A tryptophan, the bulkiest of side chains, sits on a strand of CutA, a divalent cation tolerance protein from Moorena. Around it, tyrosines, glutamates, a threonine-rich loop and a helix make up the site for a nanobody binder. Every structure and binding effect here is a computed prediction, plausible perhaps, but not measured.

Target sequence: MKLYYVTLNTTEEASKISKELLEQKLAVCTNWFPITCAYSWEGKIVEEPETVLIIKTQSGYREEIEQVISKYITYTNFIAELSPESVNSGFREWLNKEVYLKG

Starting nanobody: QVQLQESGGGLVQAGGSLRLSCAASGSVSRINAMDWDRQAPGKQRELVATIRKGGYTEYADSVKGRFTISRDNAKNTVYLQMNSLKPEDTAVYYCNAIVGYYKRHTEDYWGQGTQVTVSS

Backbone model:
Amino acid sequence: MKLYYVTLNTTEEASKISKELLEQKLAVCTNWFPITCAYSWEGKIVEEPETVLIIKTQSGYREEIEQVISKYITYTNFIAELSPESVNSGFREWLNKEVYLKG
Amino acid sequence: QVQLQESGGGLVQAGGSLRLSCAASGSVSRINAMDWDRQAPGKQRELVATIRKGGYTEYADSVKGRFTISRDNAKNTVYLQMNSLKPEDTAVYYCNAIVGYYKRHTEDYWGQGTQVTVSS
């Protein structure tokens, strides 16, 4: 399985992306939560609200997931693919029922 | 900086086809979206089609099934294939590139426009 750590500007973006990923069976479930982001812009440190979206899915869906995200945002964000070392069997079984294993 | 050059406009009979091109140069790796907009005389500019860096495409309802947006990444060029053209498609067509920066920061770059005229 794979996790995606995705940064977005708003919880509305996270909600819309999550709904579409689930409808297309590109994820078994998602989580999102508000955070504070600090970054440099025009020579200054800026602190702004941000939303993290966590996507739980199978291997091989990166392109499809990025396509869905690109529908809702045009700014540059962070999209990291993470491989958990292990996942409890009940969750893996549910994931396998909802999202096809690719090749 | 991004520079856009449109081409492929012209005069065509109703029912005909045209293919518009928009060649991008400069900081093209930062382009997150390429759009085609159009503006008919006396009307507001409207979005016709978009293609996003991740591959998502979307079309205005008035052109769905007739127009296709596509991209050649090797040439940094976006195309609008316009089929089954109608007189109401007559407009100046503009290419727009959306350059993305981190968070909500974006910049738009526009081409000069190319005229499409559809005669009955």

Numbering is sequential along each chain, with no antibody scheme. Substitutions are always in the binder, and each trial is compared with the reference, the leading design at that point.

## Trial 1

Q: Binder N32, in CDR1, rests on target T74 and hydrogen bonds to its backbone and to T76. G54, in CDR2, grazes the target helix. Do N32D and G54L undermine what the reference does well?

A: Yes, predicted binding falls sharply, and no reliable pose emerges. Aspartate lacks asparagine's hydrogen bond donor, and leucine may crowd the helix, but either substitution could be responsible.

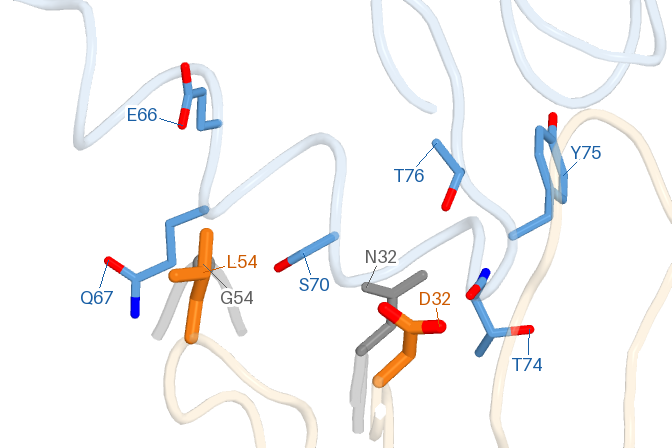
N32D and G54L near target Q67, S70, T74 and T76, with old side chains gray, new ones orange and target residues blue. Only one of the repeated predictions is pictured each time, with dashes for its possible hydrogen bonds; the text counts only contacts that most of the models share.

## Trial 2

Q: Binder Y102, in CDR3, lies against target C37, Y39 and N77 and hydrogen bonds to E50. Does Y102N weaken or strengthen the grip?

A: It weakens the predicted grip. Asparagine touches target Y39 and W41 but gives up C37, N77 and E50. Binder K103 gains target C37 while losing E48 and P49. The shorter side chain probably cannot span the space tyrosine fills.

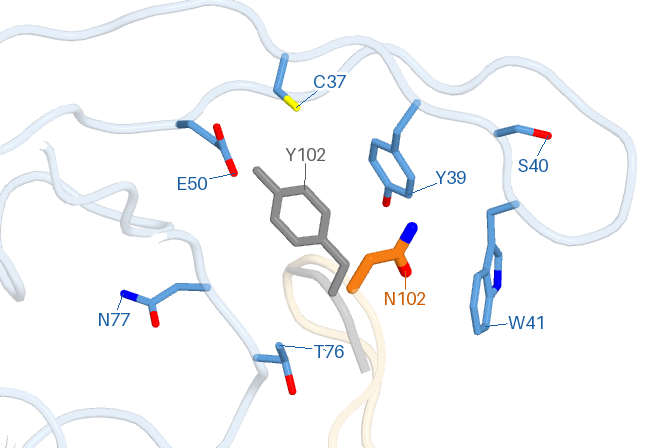
Y102N among target C37, Y39, W41, E50 and N77.

## Trial 3

Q: Binder H105, in CDR3, sits against target Y39 and W41 and hydrogen bonds to Y39. Does H105L make the binder bind better?

A: Yes, predicted binding goes up, and H105L joins the reference. Leucine settles against target T74 and Y75 instead, where its nonpolar surface may suit the methyl group and ring. Binder Y56 gains contact with target S70, and Y102 shifts from C37 and Y39 toward E50, while binder T106 leaves Y75. The benefit may come from this wider adjustment.

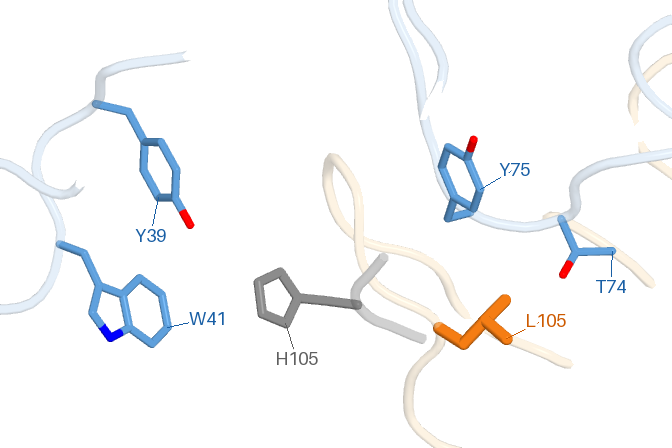
H105L with target Y39, W41, T74 and Y75.

## Trial 4

Q: Binder R52, in CDR2, hydrogen bonds to the backbone of target S70 and K71 and lies along S70 and T74. Y101, in CDR3, pairs backbone to backbone with target T76. Do R52H and Y101R undercut the reference?

A: Yes, by a large predicted margin, leaving no dependable pose. Histidine may be too short to reach the helix backbone, though the effect of Y101R cannot be separated out.

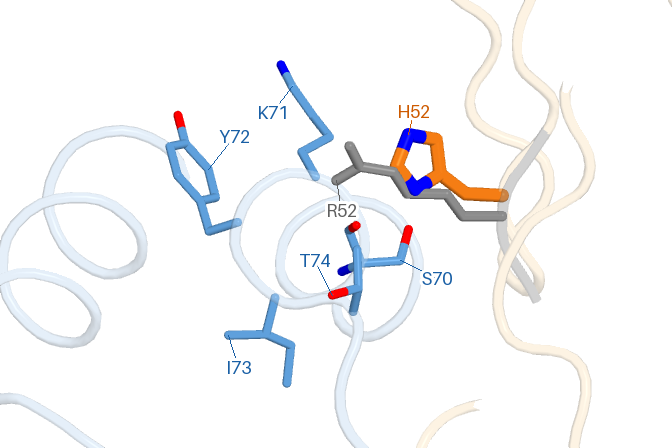
R52H beside target S70, K71 and T74.

## Trial 5

Q: In CDR2, binder G54 shares a backbone hydrogen bond with target Q67. Y56 leans on target S70 and K71, its backbone bonding to S70. Do G54Q and Y56F loosen or tighten the grip?

A: They loosen the modelled grip greatly. Glutamine touches target S70 without the Q67 bond, and phenylalanine keeps only K71. Binder R52 also loses target K71 and T74. A side chain at 54 or the missing hydroxyl at 56 may unseat the loop.

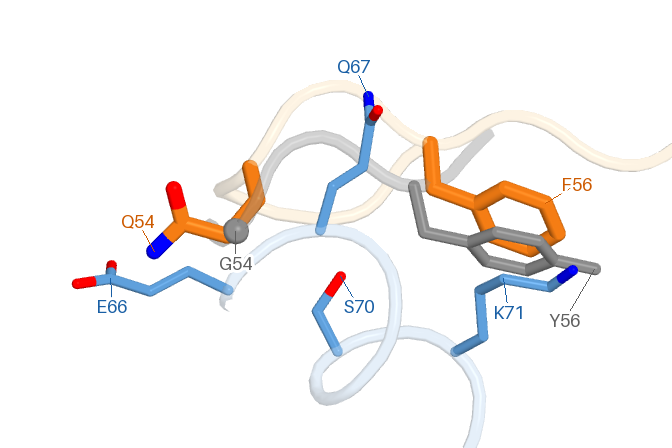
G54Q and Y56F facing target Q67, S70 and K71.

## Trial 6

Q: Binder G54 again starts out bonded to target Q67, and Y56 against S70 and K71. Do G54S and Y56N improve binding?

A: No, binding is predicted to be far worse, with no clear placement on the target. Even serine might disturb a turn built on glycine, and asparagine offers much less surface than tyrosine. The pair leaves the cause open.

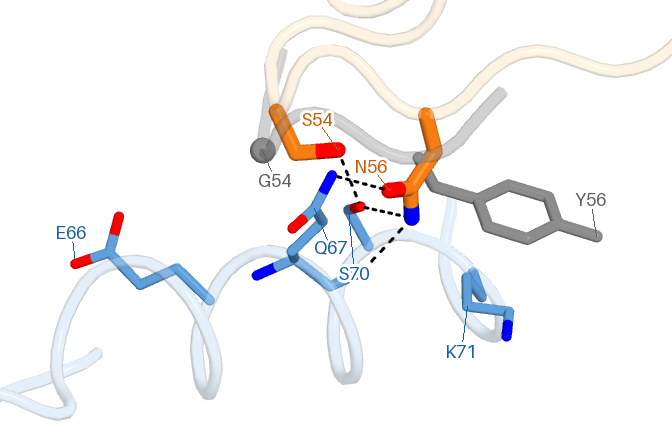
G54S and Y56N near target Q67, S70 and K71.

## Trial 7

Q: Binder G100, in CDR3, only brushes target T76. Does G100D undermine the reference?

A: Yes, predicted binding drops steeply and the pose becomes uncertain. So faint a contact explains little. Glycine may provide clearance or a backbone shape that lets the following residues meet target T76.

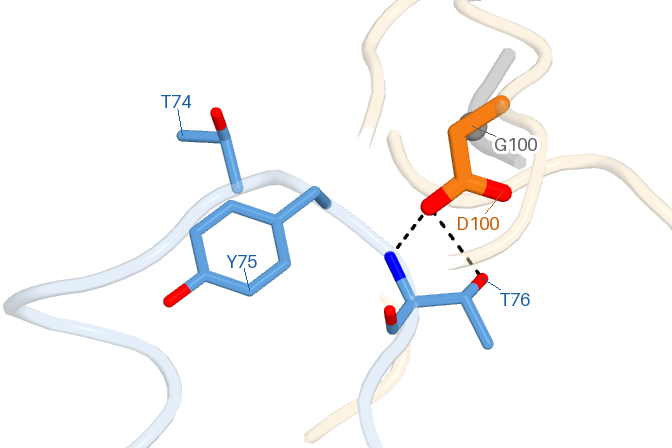
G100D beside target T74, Y75 and T76.

## Trial 8

Q: Binder N32 holds target T74 and T76. Y102 now hydrogen bonds to target T7 and E50 and rests on E50 and N77. Do N32R and Y102F weaken or strengthen the grip?

A: The computed grip is much weaker, and no trustworthy pose remains. Phenylalanine lacks the hydroxyl for those hydrogen bonds, while arginine may be too long for asparagine's place. Either could account for the loss.

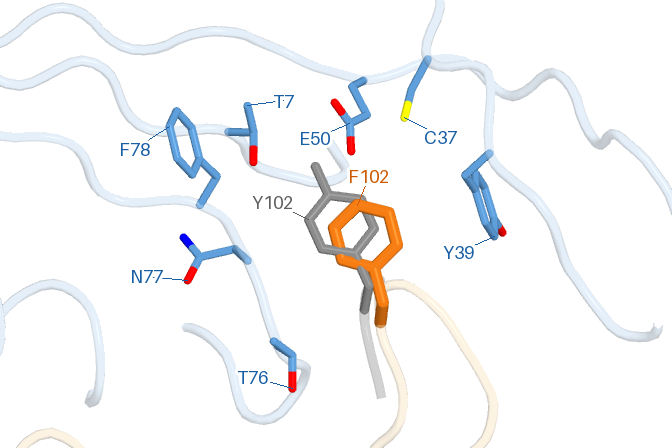
Y102F with target T7, E50 and N77.

## Trial 9

Q: Binder G55, in CDR2, skims target Q67 and S70. Does G55D give better binding?

A: No, the variant is predicted to bind worse. Aspartate hardly meets target Q67. The backbone bonds from binder G54 to Q67 and from Y56 to S70 disappear, although binder K53 gains one to S70. Replacing glycine probably reshapes the turn.

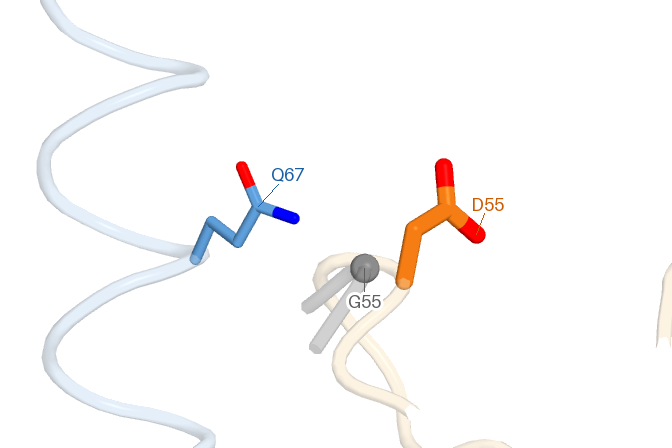
G55D next to target Q67.

## Trial 10

Q: Binder Y101 holds target T76 through a bond between their backbones. Does Y101L undercut what the reference achieves?

A: Yes, the predicted loss is large, and the binder finds no settled pose. Leucine could make the same backbone bond, so that contact does not explain the result. The ring may support CDR3 or cover target W41, which it touches in the starting design.

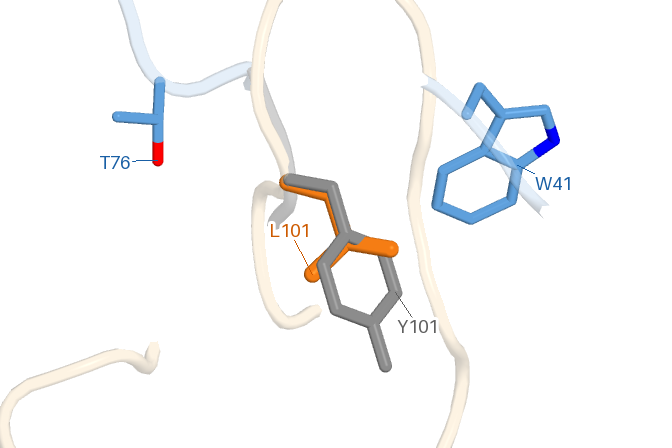
Y101L with target W41 and T76.

## Trial 11

Q: Binder Y56 lies across target S70 and K71, with a backbone bond to S70. Does Y56L loosen or tighten the grip?

A: It loosens the predicted grip severely, with no reliable pose. This time position 56 changes alone. Tyrosine's flat ring and hydroxyl together may suit the polar helix surface better than leucine or the other replacements tried.

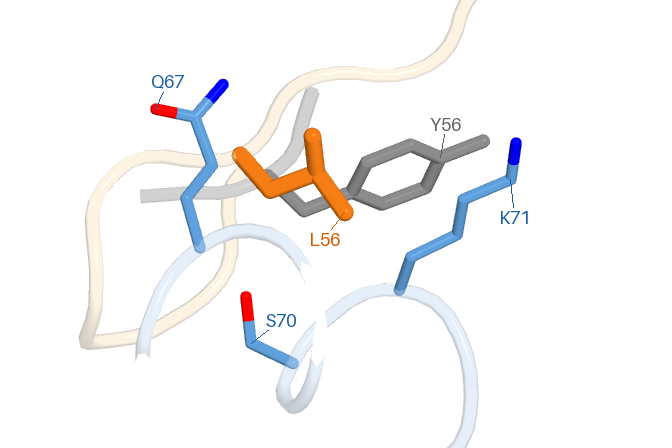
Y56L, laid onto the earlier design's pose, near target Q67, S70 and K71.

## Trial 12

Q: Binder R52 reaches the backbone of target S70 and K71 and rests on T74. Does R52N make the binder bind better?

A: No, predicted binding is far worse and the placement is unresolved. Backbone carbonyls near the end of a helix welcome a positively charged hydrogen bond donor. Asparagine can donate, but probably lacks the necessary reach or charge.

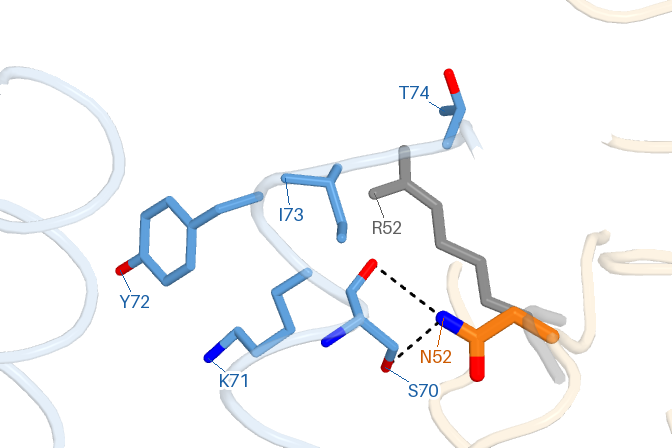
R52N near target S70, K71, I73 and T74.

## Trial 13

Q: Binder R52 meets target S70, K71 and T74, while Y102 meets T7, E50 and N77. Do R52Q and Y102Q undermine the reference?

A: Yes, expected binding declines heavily, without a credible pose. Glutamine stays polar but supplies neither arginine's charge nor tyrosine's ring. Both positions suffer when changed alone, so both may contribute.

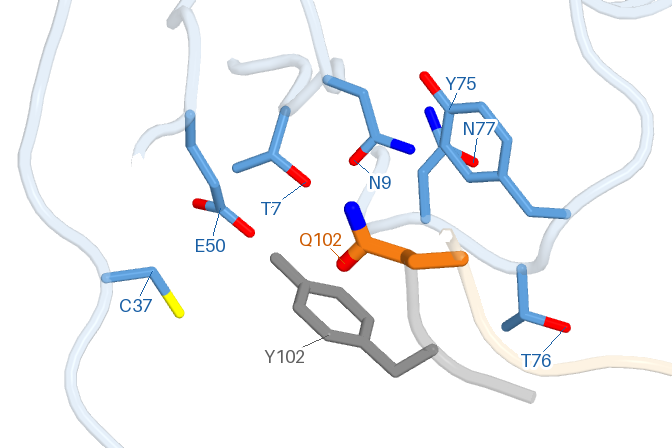
Y102Q, laid onto the earlier design's pose, among target T7, E50 and N77.

## Trial 14

Q: Binder R52 combines bonds to the target's helix backbone with packing against S70 and T74. Does R52L weaken or strengthen the grip?

A: It greatly weakens the modelled grip, and no firm pose is found. Leucine offers nonpolar surface but no side-chain hydrogen bonds. With the other replacements, this suggests that the position needs arginine's length and charged tip together.

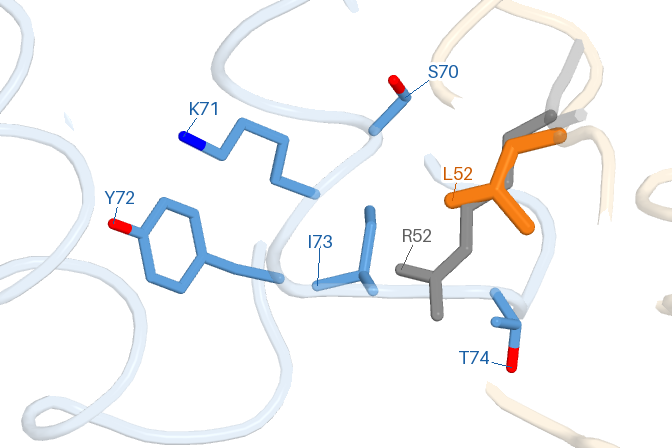
R52L facing target S70, K71 and T74.

## Trial 15

Q: Binder N32 hydrogen bonds to target T74 and T76, and Y102 to T7 and E50. Do N32L and Y102R improve binding?

A: No, predicted binding is much poorer, and the pose is undetermined. Leucine removes the amide at 32. Arginine could in principle pair with target E50, but may fit the ring's space badly. Neither effect is isolated.

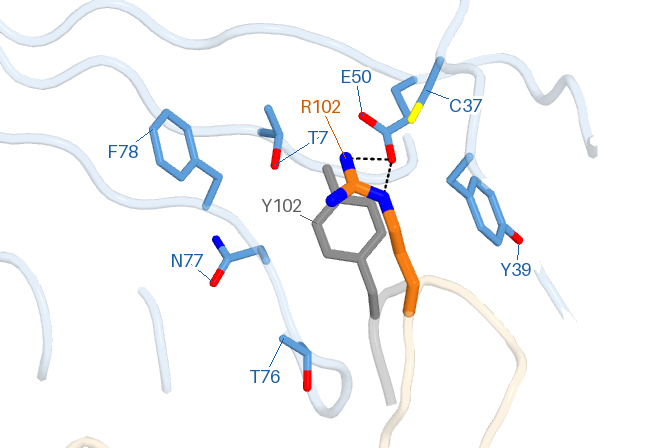
Y102R among target T7, Y39, E50 and N77.

## Trial 16

Q: Binder T57, in CDR2, and I98, in CDR3, have no lasting contact with the target. Do T57I and I98L undercut the reference?

A: No, they build on it: predicted binding improves, and both join the reference. Neither new residue steadily touches the target, so contacts do not explain the gain. One or both might steady the neighboring loops.

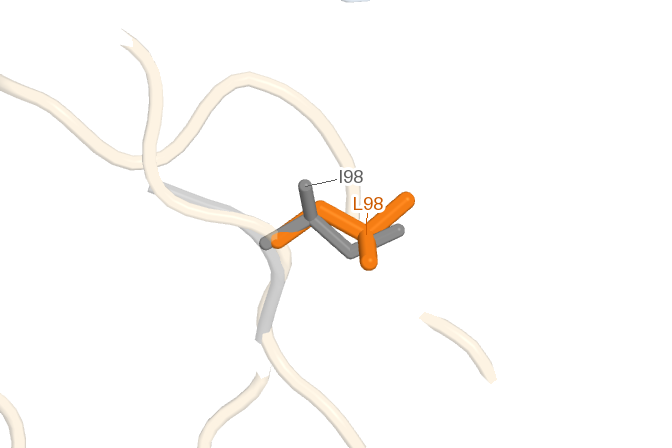
I98L, with no target residue close enough to be drawn.

## Trial 17

Q: Binder R104, in CDR3, forms a salt bridge with target E48, hydrogen bonds to Y39 and lies on W41. Does R104F loosen or tighten the grip?

A: It loosens the predicted grip. Phenylalanine sits against target Y39 and W41 but makes neither polar link, although binder K103 picks up a salt bridge to E48. Arginine probably suits this patch because it serves both the rings and the acid.

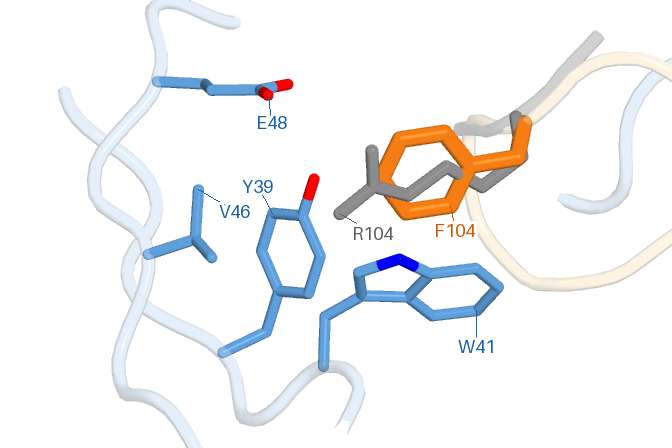
R104F with target Y39, W41, V46 and E48.

## The resulting design

The best design carries T57I, I98L and H105L. It is predicted to bind far better than the start, with moderate confidence in the modelled interface.

Final nanobody: QVQLQESGGGLVQAGGSLRLSCAASGSVSRINAMDWDRQAPGKQRELVATIRKGGYIEYADSVKGRFTISRDNAKNTVYLQMNSLKPEDTAVYYCNALVGYYKRLTEDYWGQGTQVTVSS

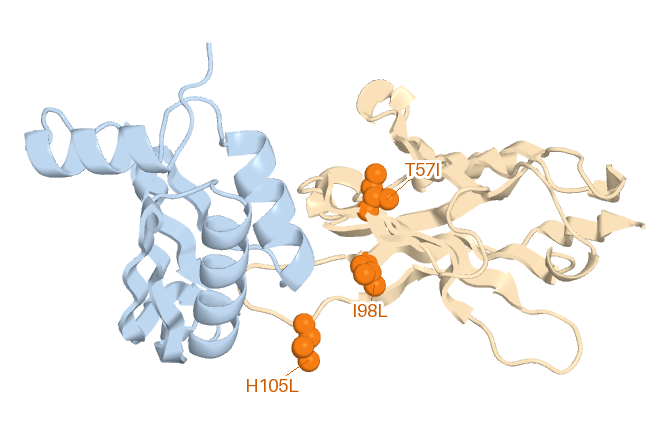
The final complex, with the target pale blue, the binder pale orange and side chains that differ from the start as orange spheres.

## What this target wants

Along the target's helix and adjoining loop, the predictions favor binder R52 for its long, charged reach to the S70 and K71 backbone, and Y56 for its ring against the same residues. They favor a glycine at 55. Binder G54, bonded to target Q67, and N32, bonded to T74 and T76, also look worth keeping, though both are only ever changed in pairs.

At the target's strands, the predictions favor an aromatic binder Y101 by W41, Y102 with its hydroxyl toward T7 and E50, and R104 spanning Y39, W41 and E48. Binder K103, never substituted, forms a salt bridge with target E50 and hydrogen bonds to N9, P49 and T76. Leucine is preferred to histidine at 105, although it has no steady target contact in the final model, and I57 with L98 helps as a pair.

The predictions argue against shortening or neutralizing the binder's arginines, replacing its interface tyrosines, or putting aspartate in place of G55 or G100, however little those glycines seem to touch.